Researcher: The target is a peptidase M23 domain-containing protein from Longimonas, possibly just one domain of it: MLRRTPDTLHPVIYFPEETPSPVVDLTETYDREQLRAMTWAIGRYNEVRTQAMYSTPQYDAARRVHMGIDIWAPAGTPVHACAKGVIADCAYHDEPGNYGGTVITRHDTLADAPLWILHGHLARQSAMQHTPGDAIDAGAIIGALGDAHENGGWVPHLHIQLAWHAPKQADYPGVVRLDERAAAVQRYPDPRWVLGPVY

The starting nanobody, numbered sequentially along its chain, is: QVQLQESGGGLVQAGGSLRLSCAASGSISSNNEMGWYRQAPGKQRELVAAIFDDGFAVYANSVKGRFTISRDNAANTVYLQMNSLKPEDTAVYYCNVAGYRGAGGSTDYWGQGTQVTVSS

In silico complex, binder last:
């Protein structure tokens, strides 16, 4: 599983020094204007979220257990590789409510098995600059957060998600059903392993 | 849009075996999970086993070591081999296909269920 090497990981995103990052509770309410006014807020992994957060709820309304961590930050904020690795895939997912600019990295030294990390809601050109197979160093800028027109229509934030399996089409499920939760946590481990104890 | 056909249920004595199968017809997303859930009278539906398109499988603790899930991706078919059956395994077993697409979108399909009855 994941090895404990916290002092060797580079920050994925640099938080402002002065302000502790608030943790947003999305279990009952979702307020886009509040999120726009907040910066550097954190949305939890494995949170059972209100249906209001997902824009087409009638088709997949039961899917609301969050499999990544969200970090609300201004568009243009740089996103960094947490460790040496490679670009596994990149894509632009332009459907409303989807990931927008997306970069998935692969790391062979963080665990007993290969670990993939999805970085979503990036600006299109910043995500699409890469070629799968490109080597990356710890701390390399791999993209920047996108504005709503290119991030899937969201208030600007990073969605970061870990996976134990190779992606298809630069994609992982960002939310699952409550009855899928036990299976999903075995496939998509807690991103605090790479972010540290951000909450 | 996706139709699921379950088969293989029935009556069996405790200690016996059954094999469930479920064939999916229609289009499923490339990222998907197929699985088996069960519901006994008066209880909530619970996960029995699920298997992803890459073969990664998970099991409920109550069936681990006795049940094996597998899939044939070319046939879009999922199987549940149930060994060492116990009376508490008696339930309606439902096939599920969960297609995943992106940050928030996905589609679920459920079969009509097949009865499994384990006599003591």

Modeller: All the structures and binding outcomes here are computational estimates, and none has been measured.

Researcher: What does Y to V at position 100, in CDR3, do?

Modeller: It is predicted to weaken binding. The tyrosine rests against target P173 and hydrogen-bonds to target E180. Valine, short and without a hydroxyl, does neither and only grazes target D171. Binder S106 also loses its hydrogen bond to target R63.

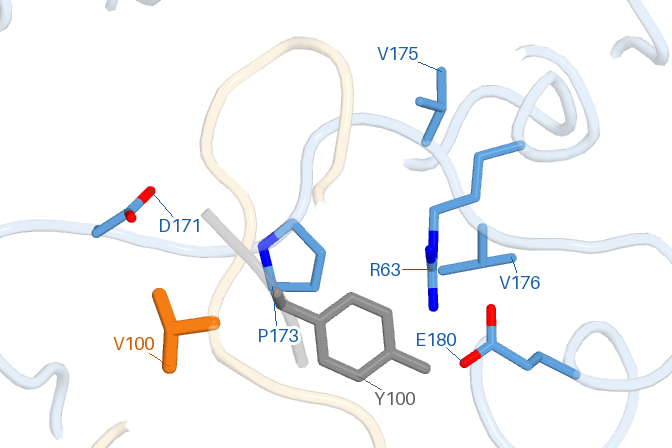
Y to V at position 100 near target D171, P173 and E180, with the old side chain gray, the new one orange and target residues blue. The close-ups each come from a single predicted structure, whose polar contacts are dashed; the discussion ignores those that don't recur across predictions.

Researcher: And D to W at position 54, in CDR2?

Modeller: The predicted effect is strongly negative, with no reliable pose. The aspartate only brushes target H165 and R187, so lost contacts explain little. Tryptophan may be too bulky, or the loop may need aspartate for its shape.

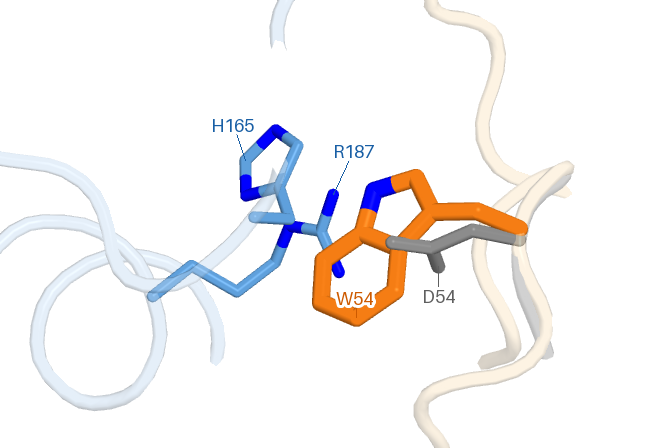
D to W at position 54, laid onto the earlier design's pose, with target H165 and R187.

Researcher: Suppose we pair V to I at position 58 with A to S at position 103.

Modeller: Predicted binding weakens sharply, and the nanobody cannot be placed with confidence. In the baseline, its V58 in CDR2 lies against target A183 and Q186. Its A103 in CDR3 nestles against target N98 and Y99, with a backbone hydrogen bond to N98. Extra bulk or polarity could disturb these fits, but either mutation might be responsible.

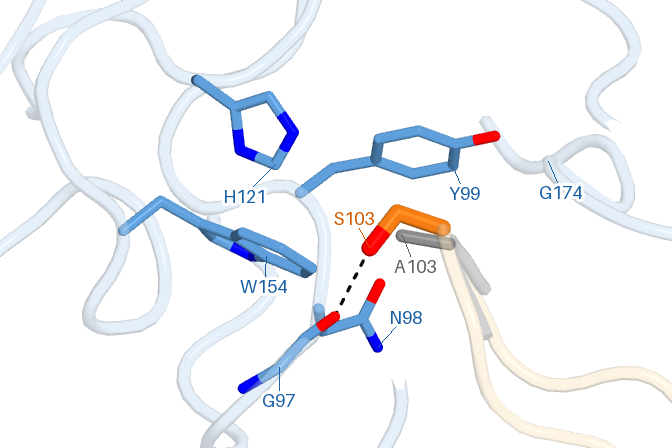
A to S at position 103, with target N98, Y99 and H121.

Researcher: What about A to L at position 103 alone?

Modeller: That is predicted to weaken binding greatly, again without a trustworthy pose. Leucine is nonpolar like alanine but much larger, so I infer that space beside target N98 and Y99 is tight.

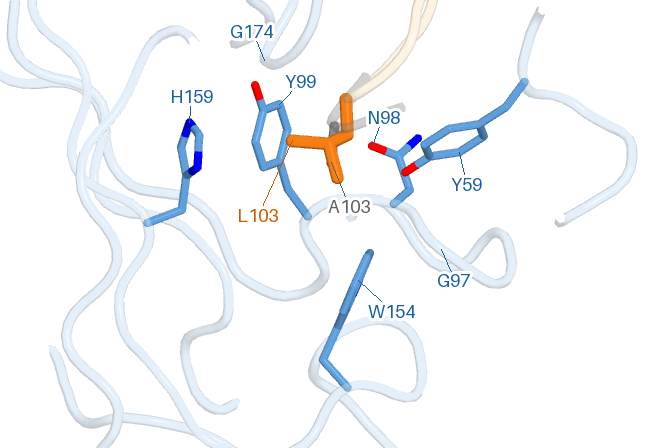
A to L at position 103, with target N98, Y99 and W154.

Researcher: How does D to Y at position 108, in CDR3, fare?

Modeller: The predicted effect is very negative, and the pose is uncertain. The aspartate forms salt bridges with target R63 and R177. A neutral ring cannot replace them, which probably outweighs any relief from repulsion by target E180.

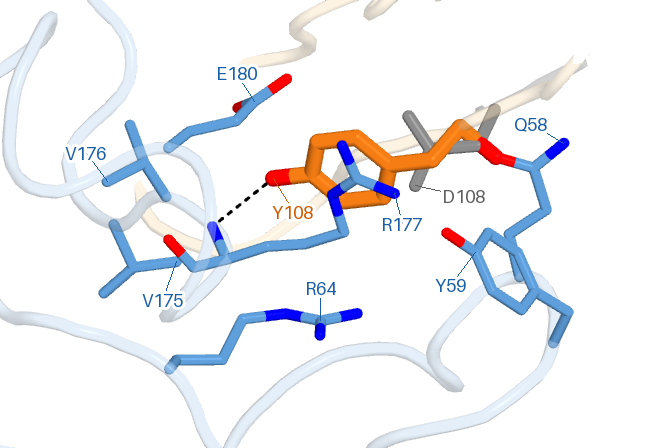
D to Y at position 108, with target R177 and E180.

Researcher: Take G to D at position 102 with S to G at position 106, both in CDR3.

Modeller: Together they are predicted to weaken binding severely, leaving no dependable pose. Binder G102 makes backbone hydrogen bonds to target D171 and G174, and an aspartate would bring bulk and like charge near D171. Glycine at 106 removes the side chain that hydrogen-bonds to target R63. The two effects cannot be separated.

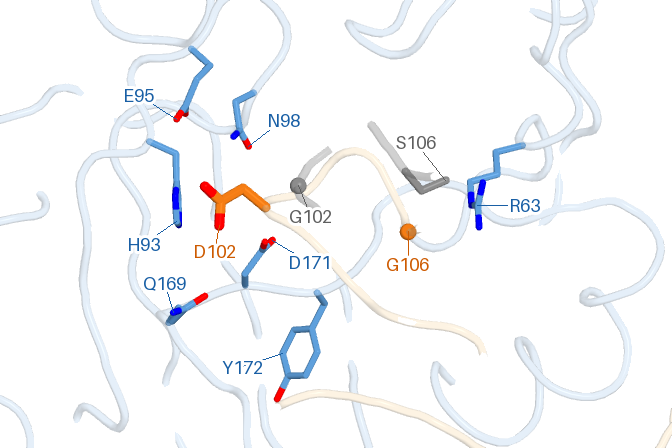
G to D at position 102 and S to G at position 106, with target R63 and D171.

Researcher: And D to G at position 54 with V to I at position 58?

Modeller: Predicted binding falls steeply, with no convincing placement. Glycine could loosen CDR2, while isoleucine could crowd target A183 and Q186. Both designs containing this isoleucine fare poorly, but it never appears alone.

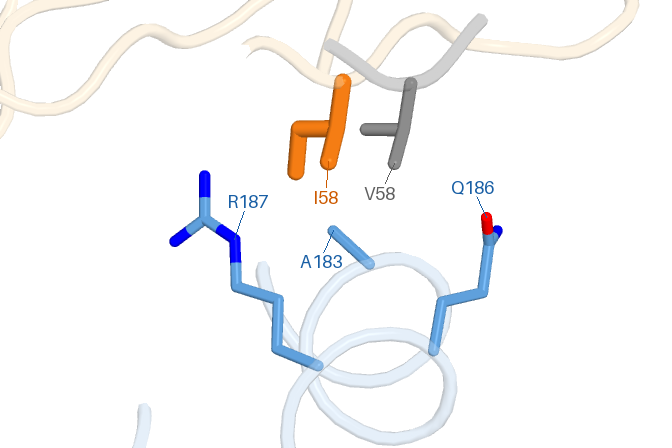
V to I at position 58, with target A183, Q186 and R187.

Researcher: What happens with R to K at position 101, in CDR3?

Modeller: Predicted binding is essentially unchanged, so the baseline keeps arginine. It lightly touches target E95 and D171, and lysine retains both the positive charge and the slight contact with D171.

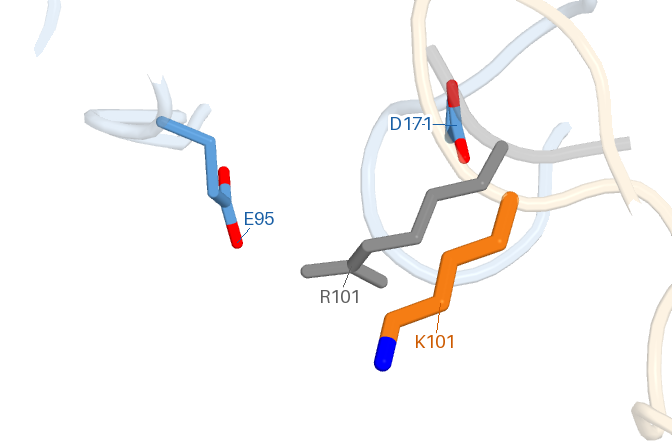
R to K at position 101, with target E95 and D171.

Researcher: How about G to N at position 99, in the same loop?

Modeller: It is predicted to strengthen binding and becomes the baseline. Neither residue touches the target consistently. Elsewhere, binder Y59 gains a backbone hydrogen bond to target Q186, while binder S106 and D108 lose their hydrogen bond and salt bridge to target R63. The contacts don't clearly explain the gain, though replacing a flexible glycine may steady the loop.

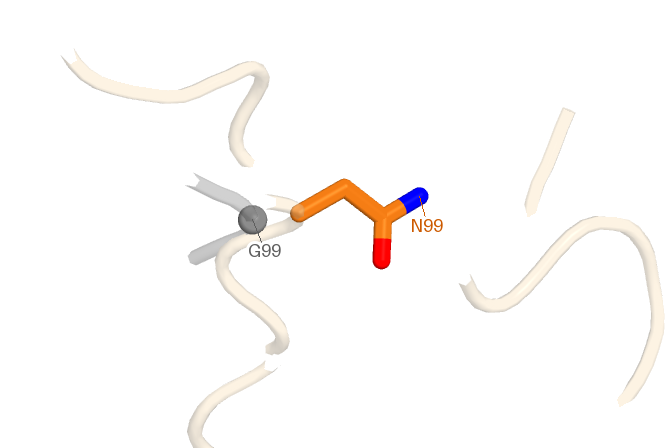
G to N at position 99, with no target residue close enough to draw.

Researcher: What does D to L at position 53, in CDR2, do?

Modeller: The predicted effect is heavily negative, and no pose is credible. The aspartate forms a salt bridge with target K168. Leucine has no charge to offer, which suggests that this pairing helps anchor the loop.

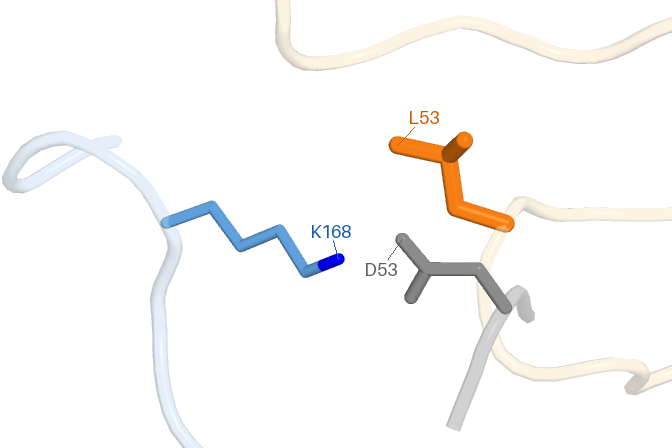
D to L at position 53, with target K168.

Researcher: And R to F at position 101?

Modeller: Binding is predicted to be far weaker, with the placement in doubt. In this baseline the arginine sits near like-charged target R64, so its contacts don't explain the drop. Since lysine was tolerated earlier, the position may need a flexible, positive side chain.

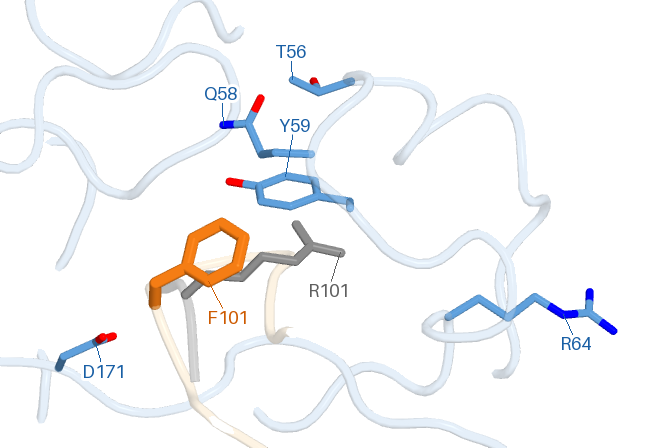
R to F at position 101, with target R64 and D171.

Researcher: What about S to H at position 30, in CDR1?

Modeller: That is predicted to weaken binding. Serine hydrogen-bonds to target Q169 and, through the backbone, to K168. Histidine leans on both and hydrogen-bonds to target Q169 and D171. However, binder F56 loses its packing against target H165, and binder Y59 its bond to target Q186. Local gains seem to come at CDR2's expense.

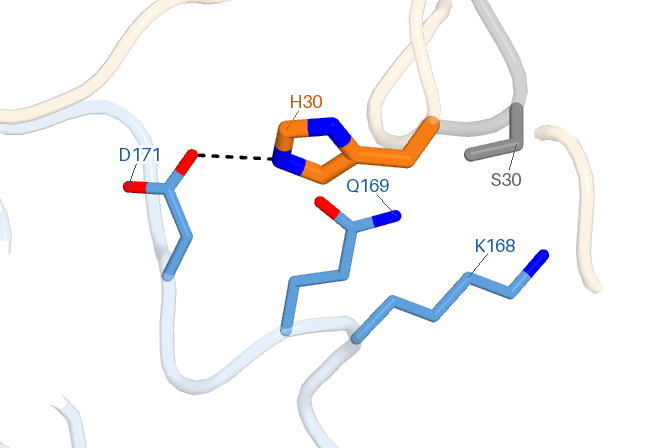
S to H at position 30, with target K168, Q169 and D171.

Researcher: How does Y to V at position 59, in CDR2, fare?

Modeller: The predicted effect is negative. The backbone hydrogen bond to target Q186 disappears, and valine makes no lasting contact. The tyrosine side chain may help position that backbone.

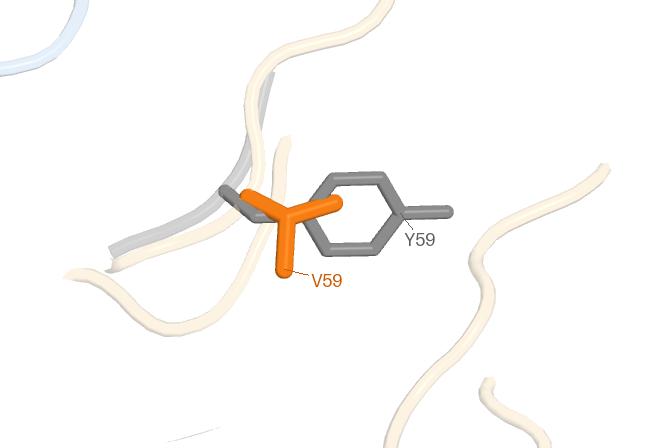
Y to V at position 59, with no target residue close enough to draw.

Researcher: Consider N to W at position 96 with D to E at position 108, at either end of CDR3.

Modeller: The pair is predicted to weaken binding substantially, and the pose shifts. Asparagine barely reaches target R177, whereas tryptophan presses against it and target E180. Glutamate keeps the salt bridge to R177 and adds contact with the target's Y59. Binder N31 moves from target K168 to D171 and P173, and binder D54 replaces binder E33 in a salt bridge with target R187. Added bulk may force this rearrangement, but neither mutation can be singled out.

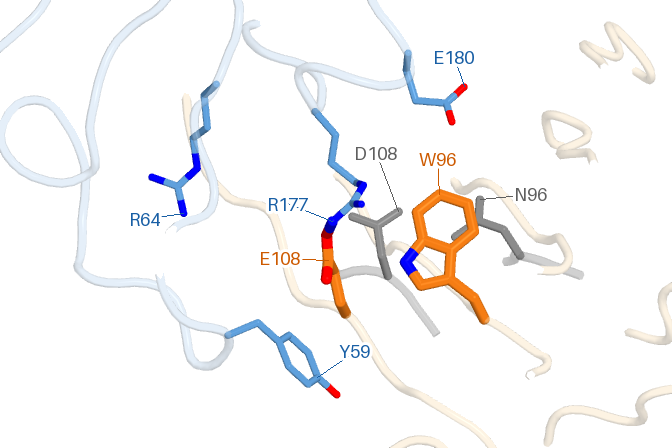
N to W at position 96 and D to E at position 108, with target Y59, R177 and E180.

Researcher: And A to K at position 50, in CDR2, with G to V at position 105, in CDR3?

Modeller: The predicted effect is strongly negative, with no reliable pose. The alanine just touches target R187, which could repel a lysine. The glycine skims target P173, G174 and V175, where valine may not fit. Either could account for the result.

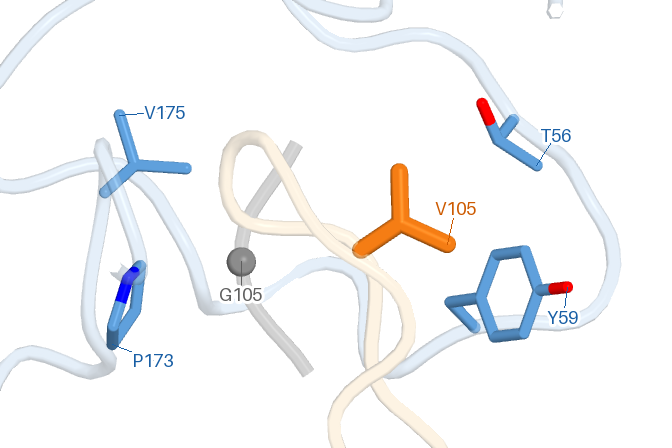
G to V at position 105, with target P173 and V175.

Researcher: What does E to D at position 33, in CDR1, do?

Modeller: It is predicted to strengthen binding greatly and joins the baseline. Both acids form a salt bridge with target R187 and lie near like-charged target E180, while binder S30 loses its hydrogen bond to target Q169. These contacts don't explain the gain. Perhaps the shorter acid pairs with R187 under less strain.

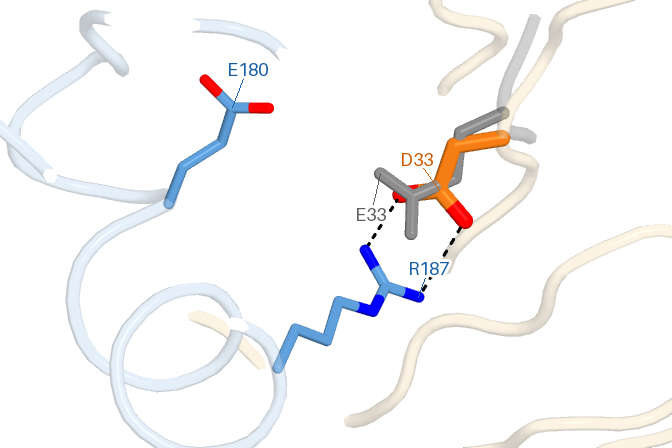
E to D at position 33, with target E180 and R187.

Researcher: How about I to Y at position 51, in CDR2?

Modeller: Predicted binding weakens. Isoleucine grazes target R187, and tyrosine makes no stable contact. That arginine's salt bridge passes from binder D33 to binder D54, and binder L47 loses its packing against target A182 and A183. The larger ring may disturb neighbouring residues.

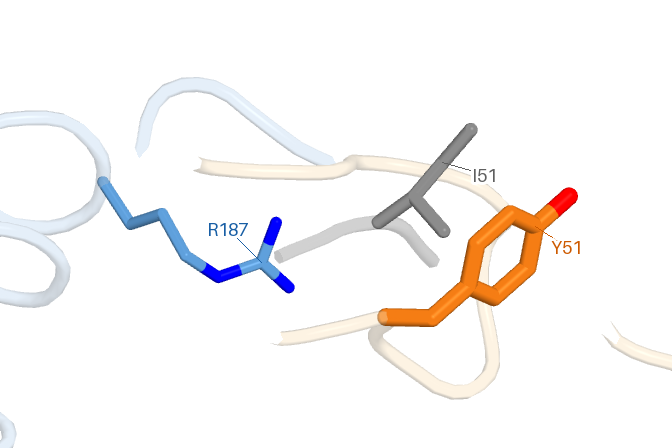
I to Y at position 51, with target R187.

Researcher: And F to L at position 52, in CDR2, with G to L at position 104, in CDR3?

Modeller: The predicted effect is positive, and both are kept. Leucine at 52 preserves the packing against target H165 and R187. Glycine at 104 only brushes the target, whereas leucine settles against target E95 and G97. Binder S30, N31 and the A50 backbone gain hydrogen bonds to target Q169, D171 and R187, respectively. The new packing may help, but neither mutation can be credited alone.

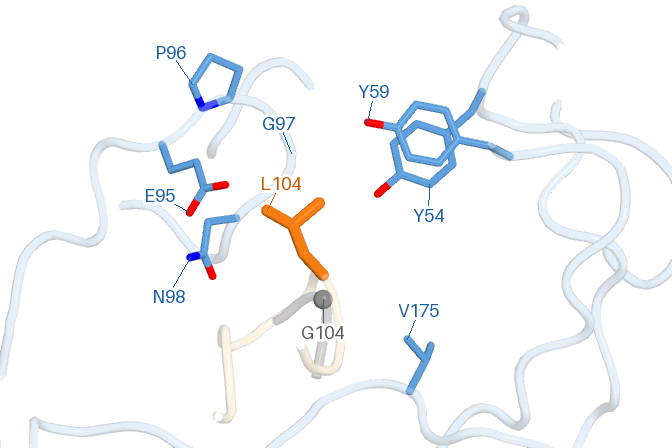
G to L at position 104, with target E95, P96 and G97.

Researcher: Which design comes out best overall?

Modeller: The one carrying D33, L52, N99 and L104. It has a confident modelled interface and is predicted to bind far more strongly than the start: QVQLQESGGGLVQAGGSLRLSCAASGSISSNNDMGWYRQAPGKQRELVAAILDDGFAVYANSVKGRFTISRDNAANTVYLQMNSLKPEDTAVYYCNVANYRGALGSTDYWGQGTQVTVSS

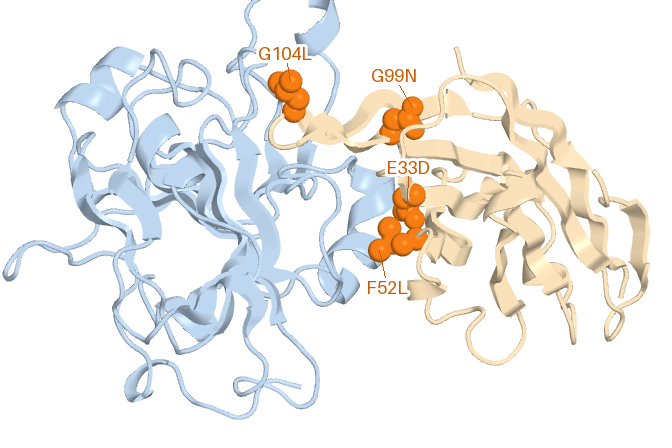
The final complex, with the target pale blue, the binder pale orange and side chains that differ from the start as orange spheres.

Researcher: What does this target want from a binder?

Modeller: The predictions favor aspartates at binder positions 33, 53 and 108, facing target R187, K168 and R177. They also favor nonpolar packing from binder L52, F56 and V58 against target H165, A183, Q186 and R187, with tyrosine at binder position 59 supporting a backbone bond to Q186.

In CDR3, they favor asparagine at 99, tyrosine at 100 against target P173, and a positive residue at 101, where arginine ultimately pairs with target E95. Small residues at 102 and 103 appear to let the backbone bond to target D171, G174 and N98, while 104 accommodates leucine.

The predictions argue against neutralizing the acids at binder positions 53 and 108, or adding bulk at 30, 51, 54, 101 or 103. More contacts at one residue are not expected to help if they displace the rest of the interface.